Interviewer: The target is a bacterial EVE domain-containing protein: MTKKYWLMKTEPDTFSIDDLKSRPNKTESWDGVRNYQARNFMRDEMKKGDLILIYHSSCKIPGIAGIAEVAKESHPDHTCFDKTSKYYDPKSSEENPRWFMVSVKFKKKFKNFLPLNELKEQKKLKDMLLLQKGSRLSIQPVTKKEYDFITQELAK

The starting minibinder is: EKIDPSKYEKKLEKAKTLEEKYDVIDEFVNDYFDQGLEKQPDEFFKVLERLLEYLGSEEDGNGYLKNLFYGDKKLKEAYDEYKARQ

The two are predicted to dock like this:
């Protein structure tokens, strides 16, 4: 069984790696994704046990904060059915759901937070999707080589 | 039904940053799929390419396409078929 590696962006003022660590069973639903490309990664490709680099975005110092794993595979994002949610989508139905989520479980907060600026200096990450011009997906694939370099060499 | 590109072009003319322009193109992509028009890929790609011209560089447009296709392999295949017919 081939494990896949991902990067998932979150705004730490809304939901940080520390917030994830504090959740019951250190697990949380990754709801509110409304980009079709990011949804397709969750719906079609993520498997339980896949590893996730948690990236803090839209903040003073963006970067990779730690590691989570997929705890529950793709299922309908219930917030799309809730008329009181900011993520409500009247075009989505329980019979034909348009939006999906996974559950993620905290694994590790890096002692050495990895700022985006430092990631950009790494030759071994030159092809990483996060660092490419125009890259904006909140959920992105990461190669095993990139994941290993980040977690074993940079974040030690 | 057809999506009128002028709505998005007006927003692109007002957008000041690459991120703002990408947000407009994302809106087009989401609207297209919301209407269930994925069965008409040629129209989608014609409008997409027209909107990408507003980014001001091929590098920025190629970057957008690279991210779009990483998120949808079936769409990448459809795009390749579309380009083969050009």
């Amino acid at each position: 069984m081939t494990k896949k590696y991902w990067l998932m962006k979150t705004e730490p003022d809304t939901f940080s790696i520390d917030d994830l660590k504090s959740r019951p069973n250190k697990t949380e639903s990754w709801d509110g994704v409304r980009n079709y490309q990011a949804r397709n990664f969750m719906r079609d490709e993520m498997k339980k046990g896949d590893l996730i680099l948690i990236y803090h975005s839209s903040c003073k110092i963006p970067g990779i904060a730690g590691i989570a794993e997929v705890a529950k595979e793709s299922h309908p994002d219930h917030t799309c059915f809730d008329k009181t949610s900011k993520y409500y989508d009247p075009k989505s139905s329980e019979e034909n759901p348009r939006w999906f989520m996974v559950s993620v479980k905290f694994k590790k907060k890096f002692k050495n937070f990895l700022p985006l600026n430092e990631l950009k200096e790494q030759k071994k990450l030159k092809d990483m999707l996060l660092l490419q011009k125009g890259s904006r997906l909140s959920i992105q694939p990461v190669t095993k080589k990139e994941y290993d370099f980040i977690t074993q060499e940079l974040a030690k | 039904e057809k999506i009128d590109p002028s709505k998005y072009e007006k927003k692109l003319e007002k957008a000041k940053t690459l991120e703002e322009k990408y947000d407009v193109i994302d809106e087009f992509v989401n609207d297209y799929f919301d209407q269930g028009l994925e069965k008409q890929p040629d129209e989608f790609f014609k409008v997409l390419e027209r909107l990408l011209e507003y980014l001001g560089s091929e590098e920025d447009g190629n970057g957008y396409l690279k991210n779009l296709f990483y998120g949808d392999k079936k769409l990448k295949e459809a795009y390749d078929e579309y380009k083969a017919r050009q």

Designer: All structures and binding effects here are computed, and would need experiments to confirm them.

Interviewer: The first design changes the binder's phenylalanine 33 to tryptophan, aspartate 34 to asparagine, glutamate 59 to alanine and glycine 71 to asparagine. What happens?

Designer: The predicted effect is negative, so the start remains our template. On helix 2, Phe33 originally rests against target Tyr36, while Asp34 hydrogen-bonds to that tyrosine and forms a salt bridge with target Arg98. Asparagine lacks the charge for that bridge, but the variant has no reliable pose to confirm a cause.

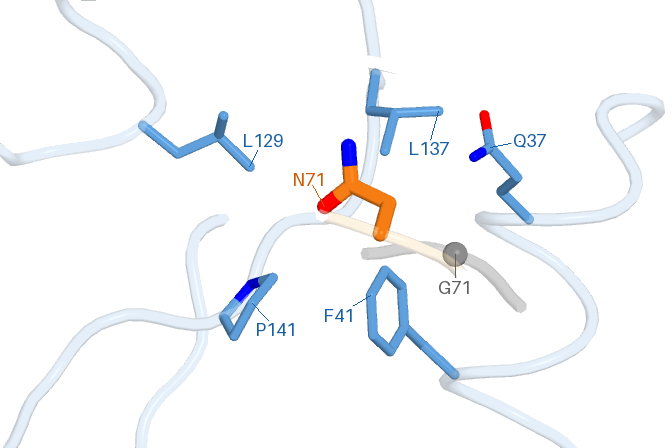
Glycine 71 to asparagine, with the old residue gray, the new orange, and target residues including Gln37 and Phe41 blue. Dashes in these pictures mark polar contacts in a single prediction; some don't hold up in repeat predictions, and the text doesn't count them.

Interviewer: What about tyrosine 22 to tryptophan, asparagine 30 to tryptophan, glutamate 59 to glutamine and glycine 71 to leucine?

Designer: That set is predicted to be harmful. In the template's helix 2, Tyr22 lies against target Gly134 and Arg136, and Asn30 against target Tyr36. Tryptophans may crowd those sites, though the new placement is uncertain.

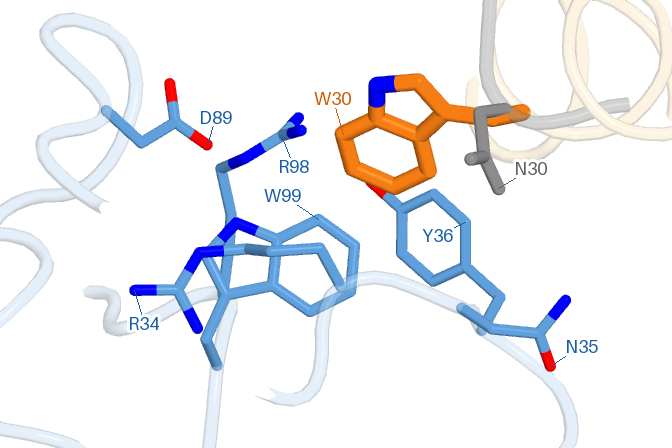
Asparagine 30 to tryptophan, overlaid on the template's pose near target Tyr36, Arg98 and Trp99.

Interviewer: And aspartate 34 to glutamate alone?

Designer: It is predicted to be helpful, and becomes the template. Glu34 keeps the salt bridge to target Arg98 but gives up the hydrogen bond to target Tyr36. Binder Val29 now touches that tyrosine, and binder Asn30 bonds to its backbone. The longer acid may let helix 2 settle more favorably.

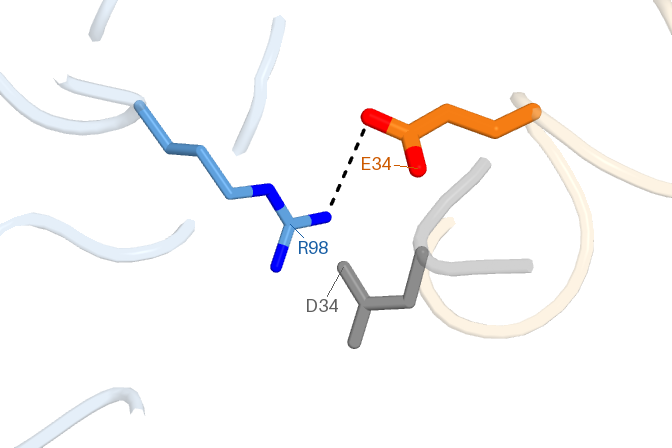
Aspartate 34 to glutamate beside target Arg98, with the old binder overlaid on the new pose.

Interviewer: Suppose we take glutamate 34 to tyrosine?

Designer: The predicted effect is negative, and Glu34 stays. A neutral ring cannot replace the charge pairing with target Arg98, which may be why no dependable pose emerges.

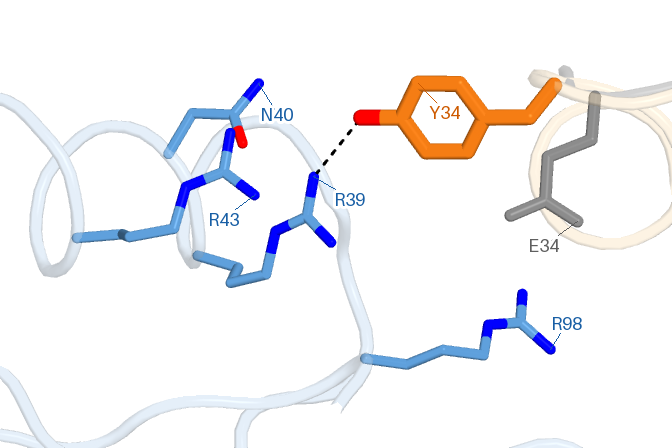
Glutamate 34 to tyrosine near target Arg39, Arg43 and Arg98.

Interviewer: How about valine 29 to isoleucine, phenylalanine 33 to alanine, leucine 68 to phenylalanine and tyrosine 70 to phenylalanine?

Designer: The predicted effect is strongly positive, making this the template. Binder positions 29 and 33 still touch target Tyr36, and Phe68 on helix 4 joins them while keeping its backbone hydrogen bond to target Gln37. In the following loop, Tyr70 lay against target Leu129; Phe70 also reaches target Gln132, Ser135 and Leu137, and its backbone bonds to Gln37.

Elsewhere, binder Asn30 meets target Trp99, binder Asp31 pairs with target Lys91 and Arg98, and binder Glu34 switches to target Arg39 and Arg43. Binder Asp60 loses its bridge to target Lys133. Better nonpolar fit and charge pairing could explain the gain, but no single swap can take the credit.

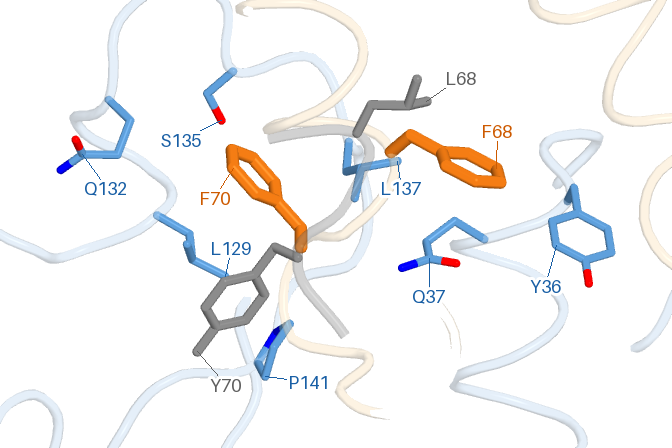
Tyrosine 70 and leucine 68, each to phenylalanine, with target Tyr36, Gln37, Leu129 and their neighbors.

Interviewer: What comes of glutamate 34 to aspartate, phenylalanine 44 to lysine, leucine 52 to lysine and lysine 66 to phenylalanine?

Designer: They are predicted to be very harmful. The binder shifts, with the shorter Asp34 pairing with target Arg98 instead of Arg39 and Arg43, and binder Asp31 losing its salt bridges. The lysines replace nonpolar residues on helix 3, which might also disturb the fold.

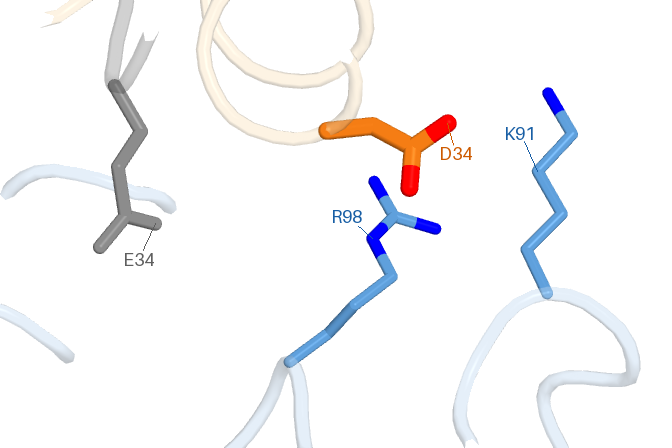
Glutamate 34 to aspartate near target Lys91 and Arg98, with the old binder overlaid on the new pose.

Interviewer: And lysine 7 to tryptophan, tyrosine 22 to tryptophan, aspartate 26 to glutamate and glutamate 34 to tyrosine?

Designer: The predicted effect is strongly negative, with no trustworthy pose. Tyrosine removes the charge facing target Arg39 and Arg43. Binder Tyr22 and Asp26 hold target Arg136 by packing and a salt bridge respectively, and enlarging both may spoil that fit.

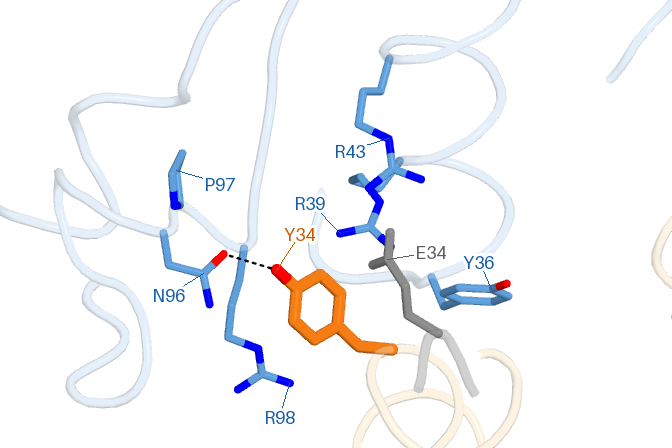
Glutamate 34 to tyrosine among target Tyr36, Arg39, Arg43 and Arg98.

Interviewer: What does tyrosine 22 to phenylalanine do by itself?

Designer: It is predicted to be harmless, with no real gain, so the template keeps tyrosine. Either ring lies against target Arg136, suggesting that the hydroxyl matters little.

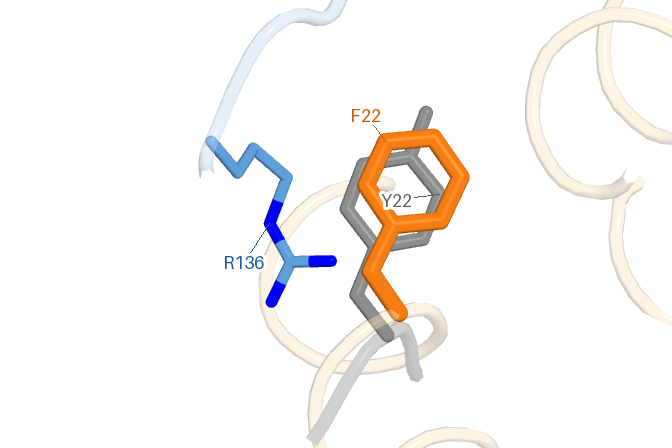
Tyrosine 22 to phenylalanine beside target Arg136.

Interviewer: Then lysine 7 to glutamate, tyrosine 22 to arginine, arginine 50 to glutamate and glutamate 53 to aspartate?

Designer: Together they are predicted to be harmful. Glu7 on helix 1 removes a positive charge near target Lys91, but Arg22 puts one against target Arg136, a plausible source of repulsion. The helix 3 positions, 50 and 53, have no lasting target contact before or after.

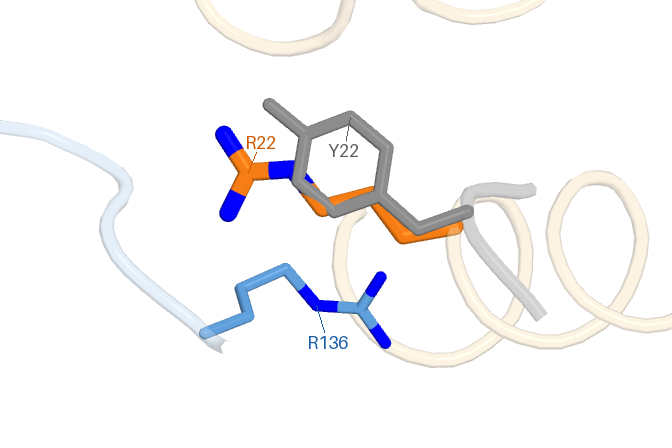
Tyrosine 22 to arginine beside target Arg136.

Interviewer: How do lysine 46 to arginine, phenylalanine 68 to leucine, aspartate 80 to asparagine and lysine 83 to leucine fare?

Designer: Their predicted effect is strongly negative. Leu68 keeps the backbone bond to target Gln37, but leans on that residue instead of target Tyr36. The other swaps make no steady target contact, so losing the ring is the likeliest cause, though it is not isolated.

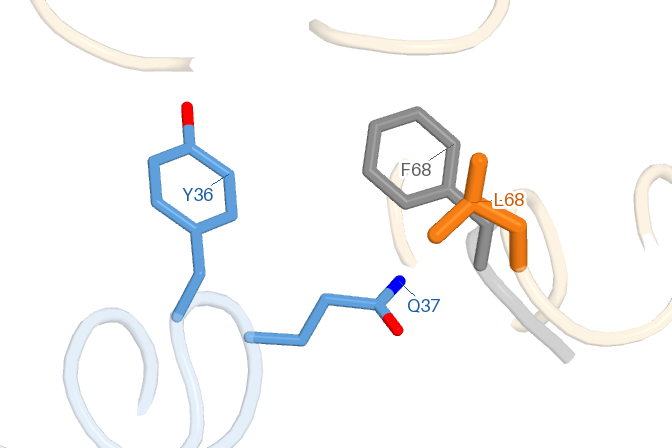
Phenylalanine 68 to leucine with target Tyr36 and Gln37.

Interviewer: What about tyrosine 22 to aspartate, phenylalanine 68 to valine, aspartate 72 to leucine and leucine 75 to isoleucine?

Designer: This combination is predicted to be very harmful. It removes the rings that meet target Arg136 and Tyr36, while binder positions 72 and 75 only graze target Gln37 in the template. Lost packing is a guess, since the variant cannot be placed reliably.

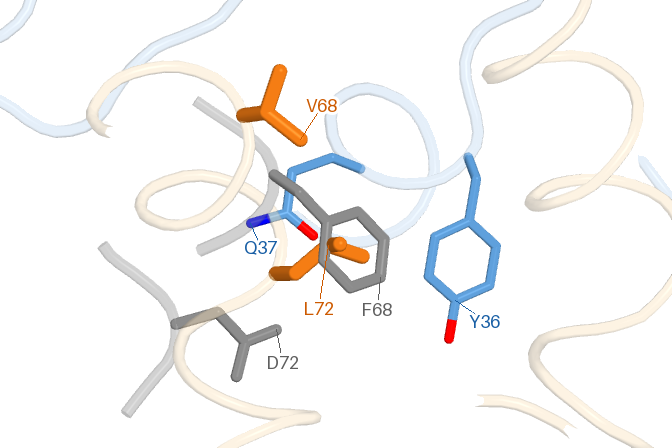
Aspartate 72 to leucine and phenylalanine 68 to valine, overlaid on the template's pose by target Tyr36 and Gln37.

Interviewer: And just glycine 61 to lysine?

Designer: The predicted effect is strongly negative. Neither residue at this helix 4 position holds a target contact, yet the binder moves: Ile29 leaves target Tyr36, and Asn30 leaves target Arg98 and Trp99. Perhaps the binder's own fold has little room for a side chain here.

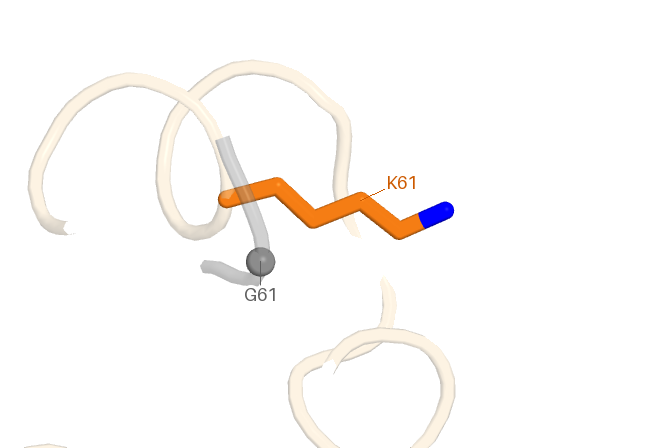
Glycine 61 to lysine, with no target residue near enough to draw.

Interviewer: Next, glutamate 9 to lysine, tyrosine 22 to arginine, phenylalanine 68 to leucine and leucine 75 to phenylalanine?

Designer: These are predicted to be harmful. Leu68 again trades target Tyr36 for Gln37, and Arg22 still lies against target Arg136. Phe75 on helix 5 now reaches Tyr36, which may partly make up for the missing ring.

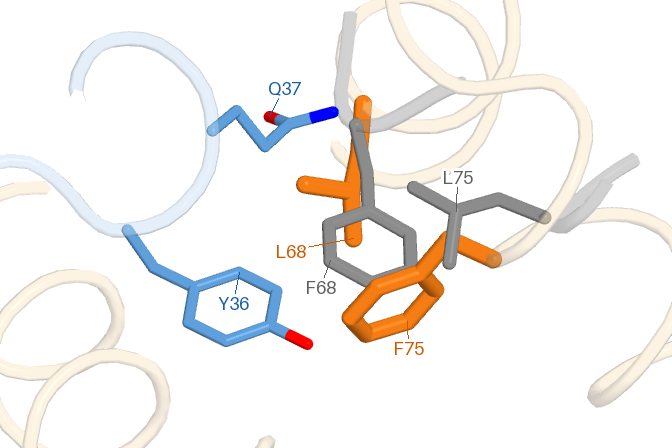
Phenylalanine 68 to leucine and leucine 75 to phenylalanine near target Tyr36 and Gln37.

Interviewer: What follows from asparagine 30 to phenylalanine, aspartate 31 to glutamine, phenylalanine 70 to leucine and aspartate 72 to leucine?

Designer: A strongly negative predicted effect, and no credible pose. The template's Asn30 hydrogen-bonds to the backbone of target Arg34 and Tyr36, which a phenyl ring cannot do. Gln31 lacks the charge for target Lys91 and Arg98, and Leu70 offers less surface around target Leu129. Any of these could matter.

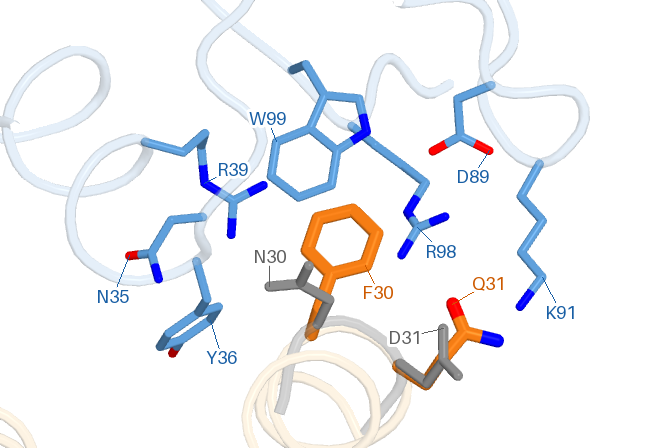
Asparagine 30 to phenylalanine and aspartate 31 to glutamine, overlaid on the template's pose near target Tyr36, Lys91 and Arg98.

Interviewer: And tyrosine 22 to phenylalanine, isoleucine 25 to methionine, asparagine 30 to aspartate and asparagine 67 to glutamine?

Designer: They are predicted to be very harmful. Asp30 still bonds to the backbone of target Tyr36 but loses target Arg34, Arg98 and Trp99, and binder Asp31 loses its bridges. Aspartate lacks the amide's hydrogen bond donor, which may contribute. On helix 4, position 67 also moves its bond from the backbone of target Arg136 to that of Lys133.

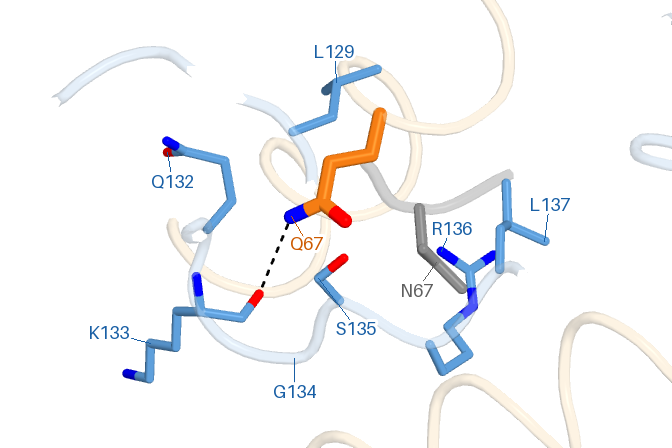
Asparagine 67 to glutamine near target Leu129, Lys133 and Arg136.

Interviewer: How about asparagine 30 to glutamine, aspartate 31 to glutamate, phenylalanine 68 to leucine and glycine 71 to tryptophan?

Designer: Here the predicted effect is strongly negative. Longer side chains at 30 and 31 may overshoot their polar partners, and tryptophan may not fit where the binder's loop skims target Phe41, Leu129 and Pro141. The pose is too uncertain to tell.

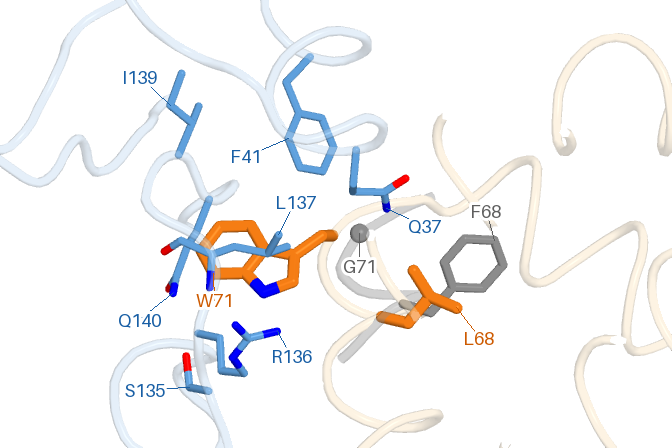
Glycine 71 to tryptophan and phenylalanine 68 to leucine, overlaid on the template's pose near target Gln37, Phe41 and Leu137.

Interviewer: What about glutamate 34 to leucine alone?

Designer: That swap is predicted to be very harmful. Salt bridges to target Arg39 and Arg43 give way to packing against target Tyr36 and Arg98. Binder Asn30 also loses target Trp99, and binder Asp31 loses target Lys91. The acid seems to help keep helix 2 aligned.

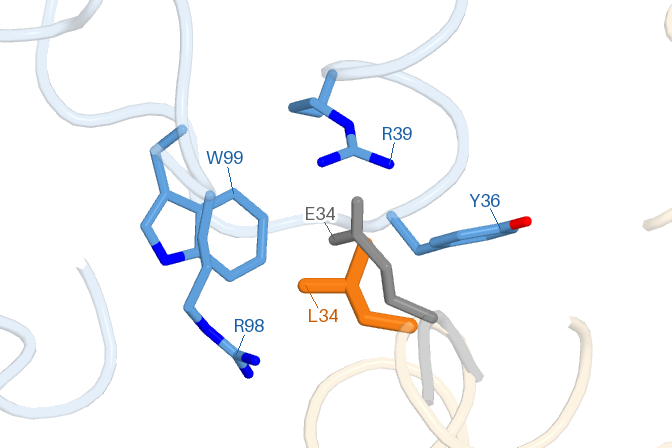
Glutamate 34 to leucine near target Tyr36, Arg39 and Arg98, with the old binder overlaid on the new pose.

Interviewer: And lysine 7 to glutamate, leucine 55 to phenylalanine, glycine 63 to leucine and lysine 73 to proline?

Designer: The predicted effect is positive, and all are kept. Leu63 on helix 4 rests against target Lys133, a contact glycine lacked, and Glu7 removes the like charge near target Lys91. Either could help. Positions 55 and 73, on helices 3 and 5, hold no target contact, so their share is unexplained.

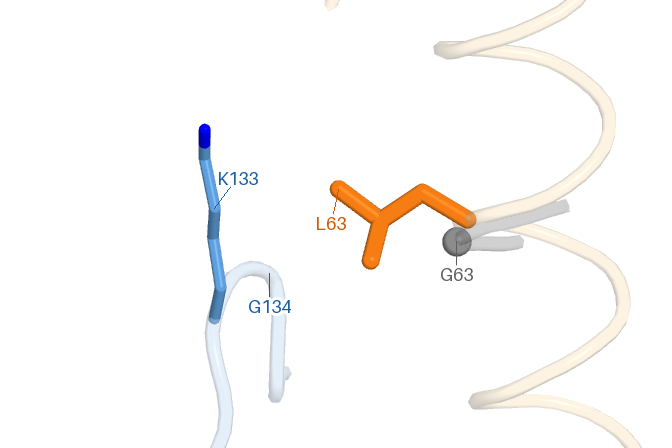
Glycine 63 to leucine beside target Lys133 and Gly134.

Interviewer: Which design comes out best overall?

Designer: That one, predicted to be far better than the start: EKIDPSEYEKKLEKAKTLEEKYDVIDEFINDYAEQGLEKQPDEFFKVLERLLEYFGSEEDGNLYLKNFFFGDPKLKEAYDEYKARQ

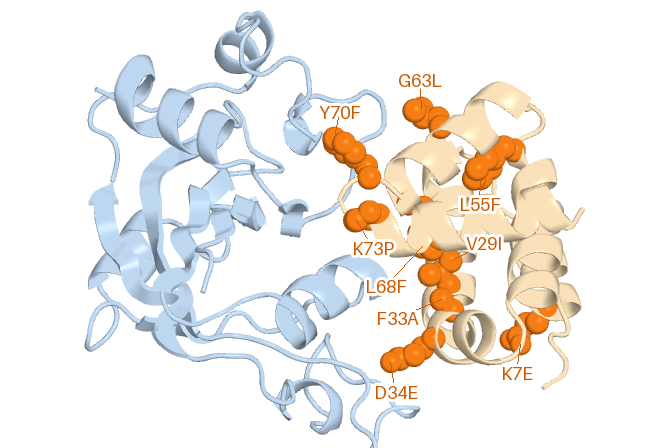
The final complex, with the target pale blue, the binder pale orange and side chains changed from the start as orange spheres.

Interviewer: So what does this target want from a binder?

Designer: The predictions favor acids along binder helix 2 facing the target's basic residues: Asp26 for Arg136, Asp31 for Lys91 and Arg98, and Glu34 for Arg39 and Arg43. Glutamate at 34 has the clearest support from single swaps. Binder position 30 appears to suit asparagine, whose small amide bonds to the target backbone.

They also favor nonpolar packing, mostly on the evidence of grouped swaps: binder Ile29 and Ala33 against target Tyr36, binder Phe68 beside target Gln37, binder Phe70 against target Leu129 and Gln132, and binder Leu63 against target Lys133. Either tyrosine or phenylalanine at 22 suits target Arg136.

In the binder, they argue against uncharged residues at 34 and lysine at 61 and, less certainly, against replacing Asn30 or Asp31, shrinking Phe68, charging position 22 or enlarging Gly71.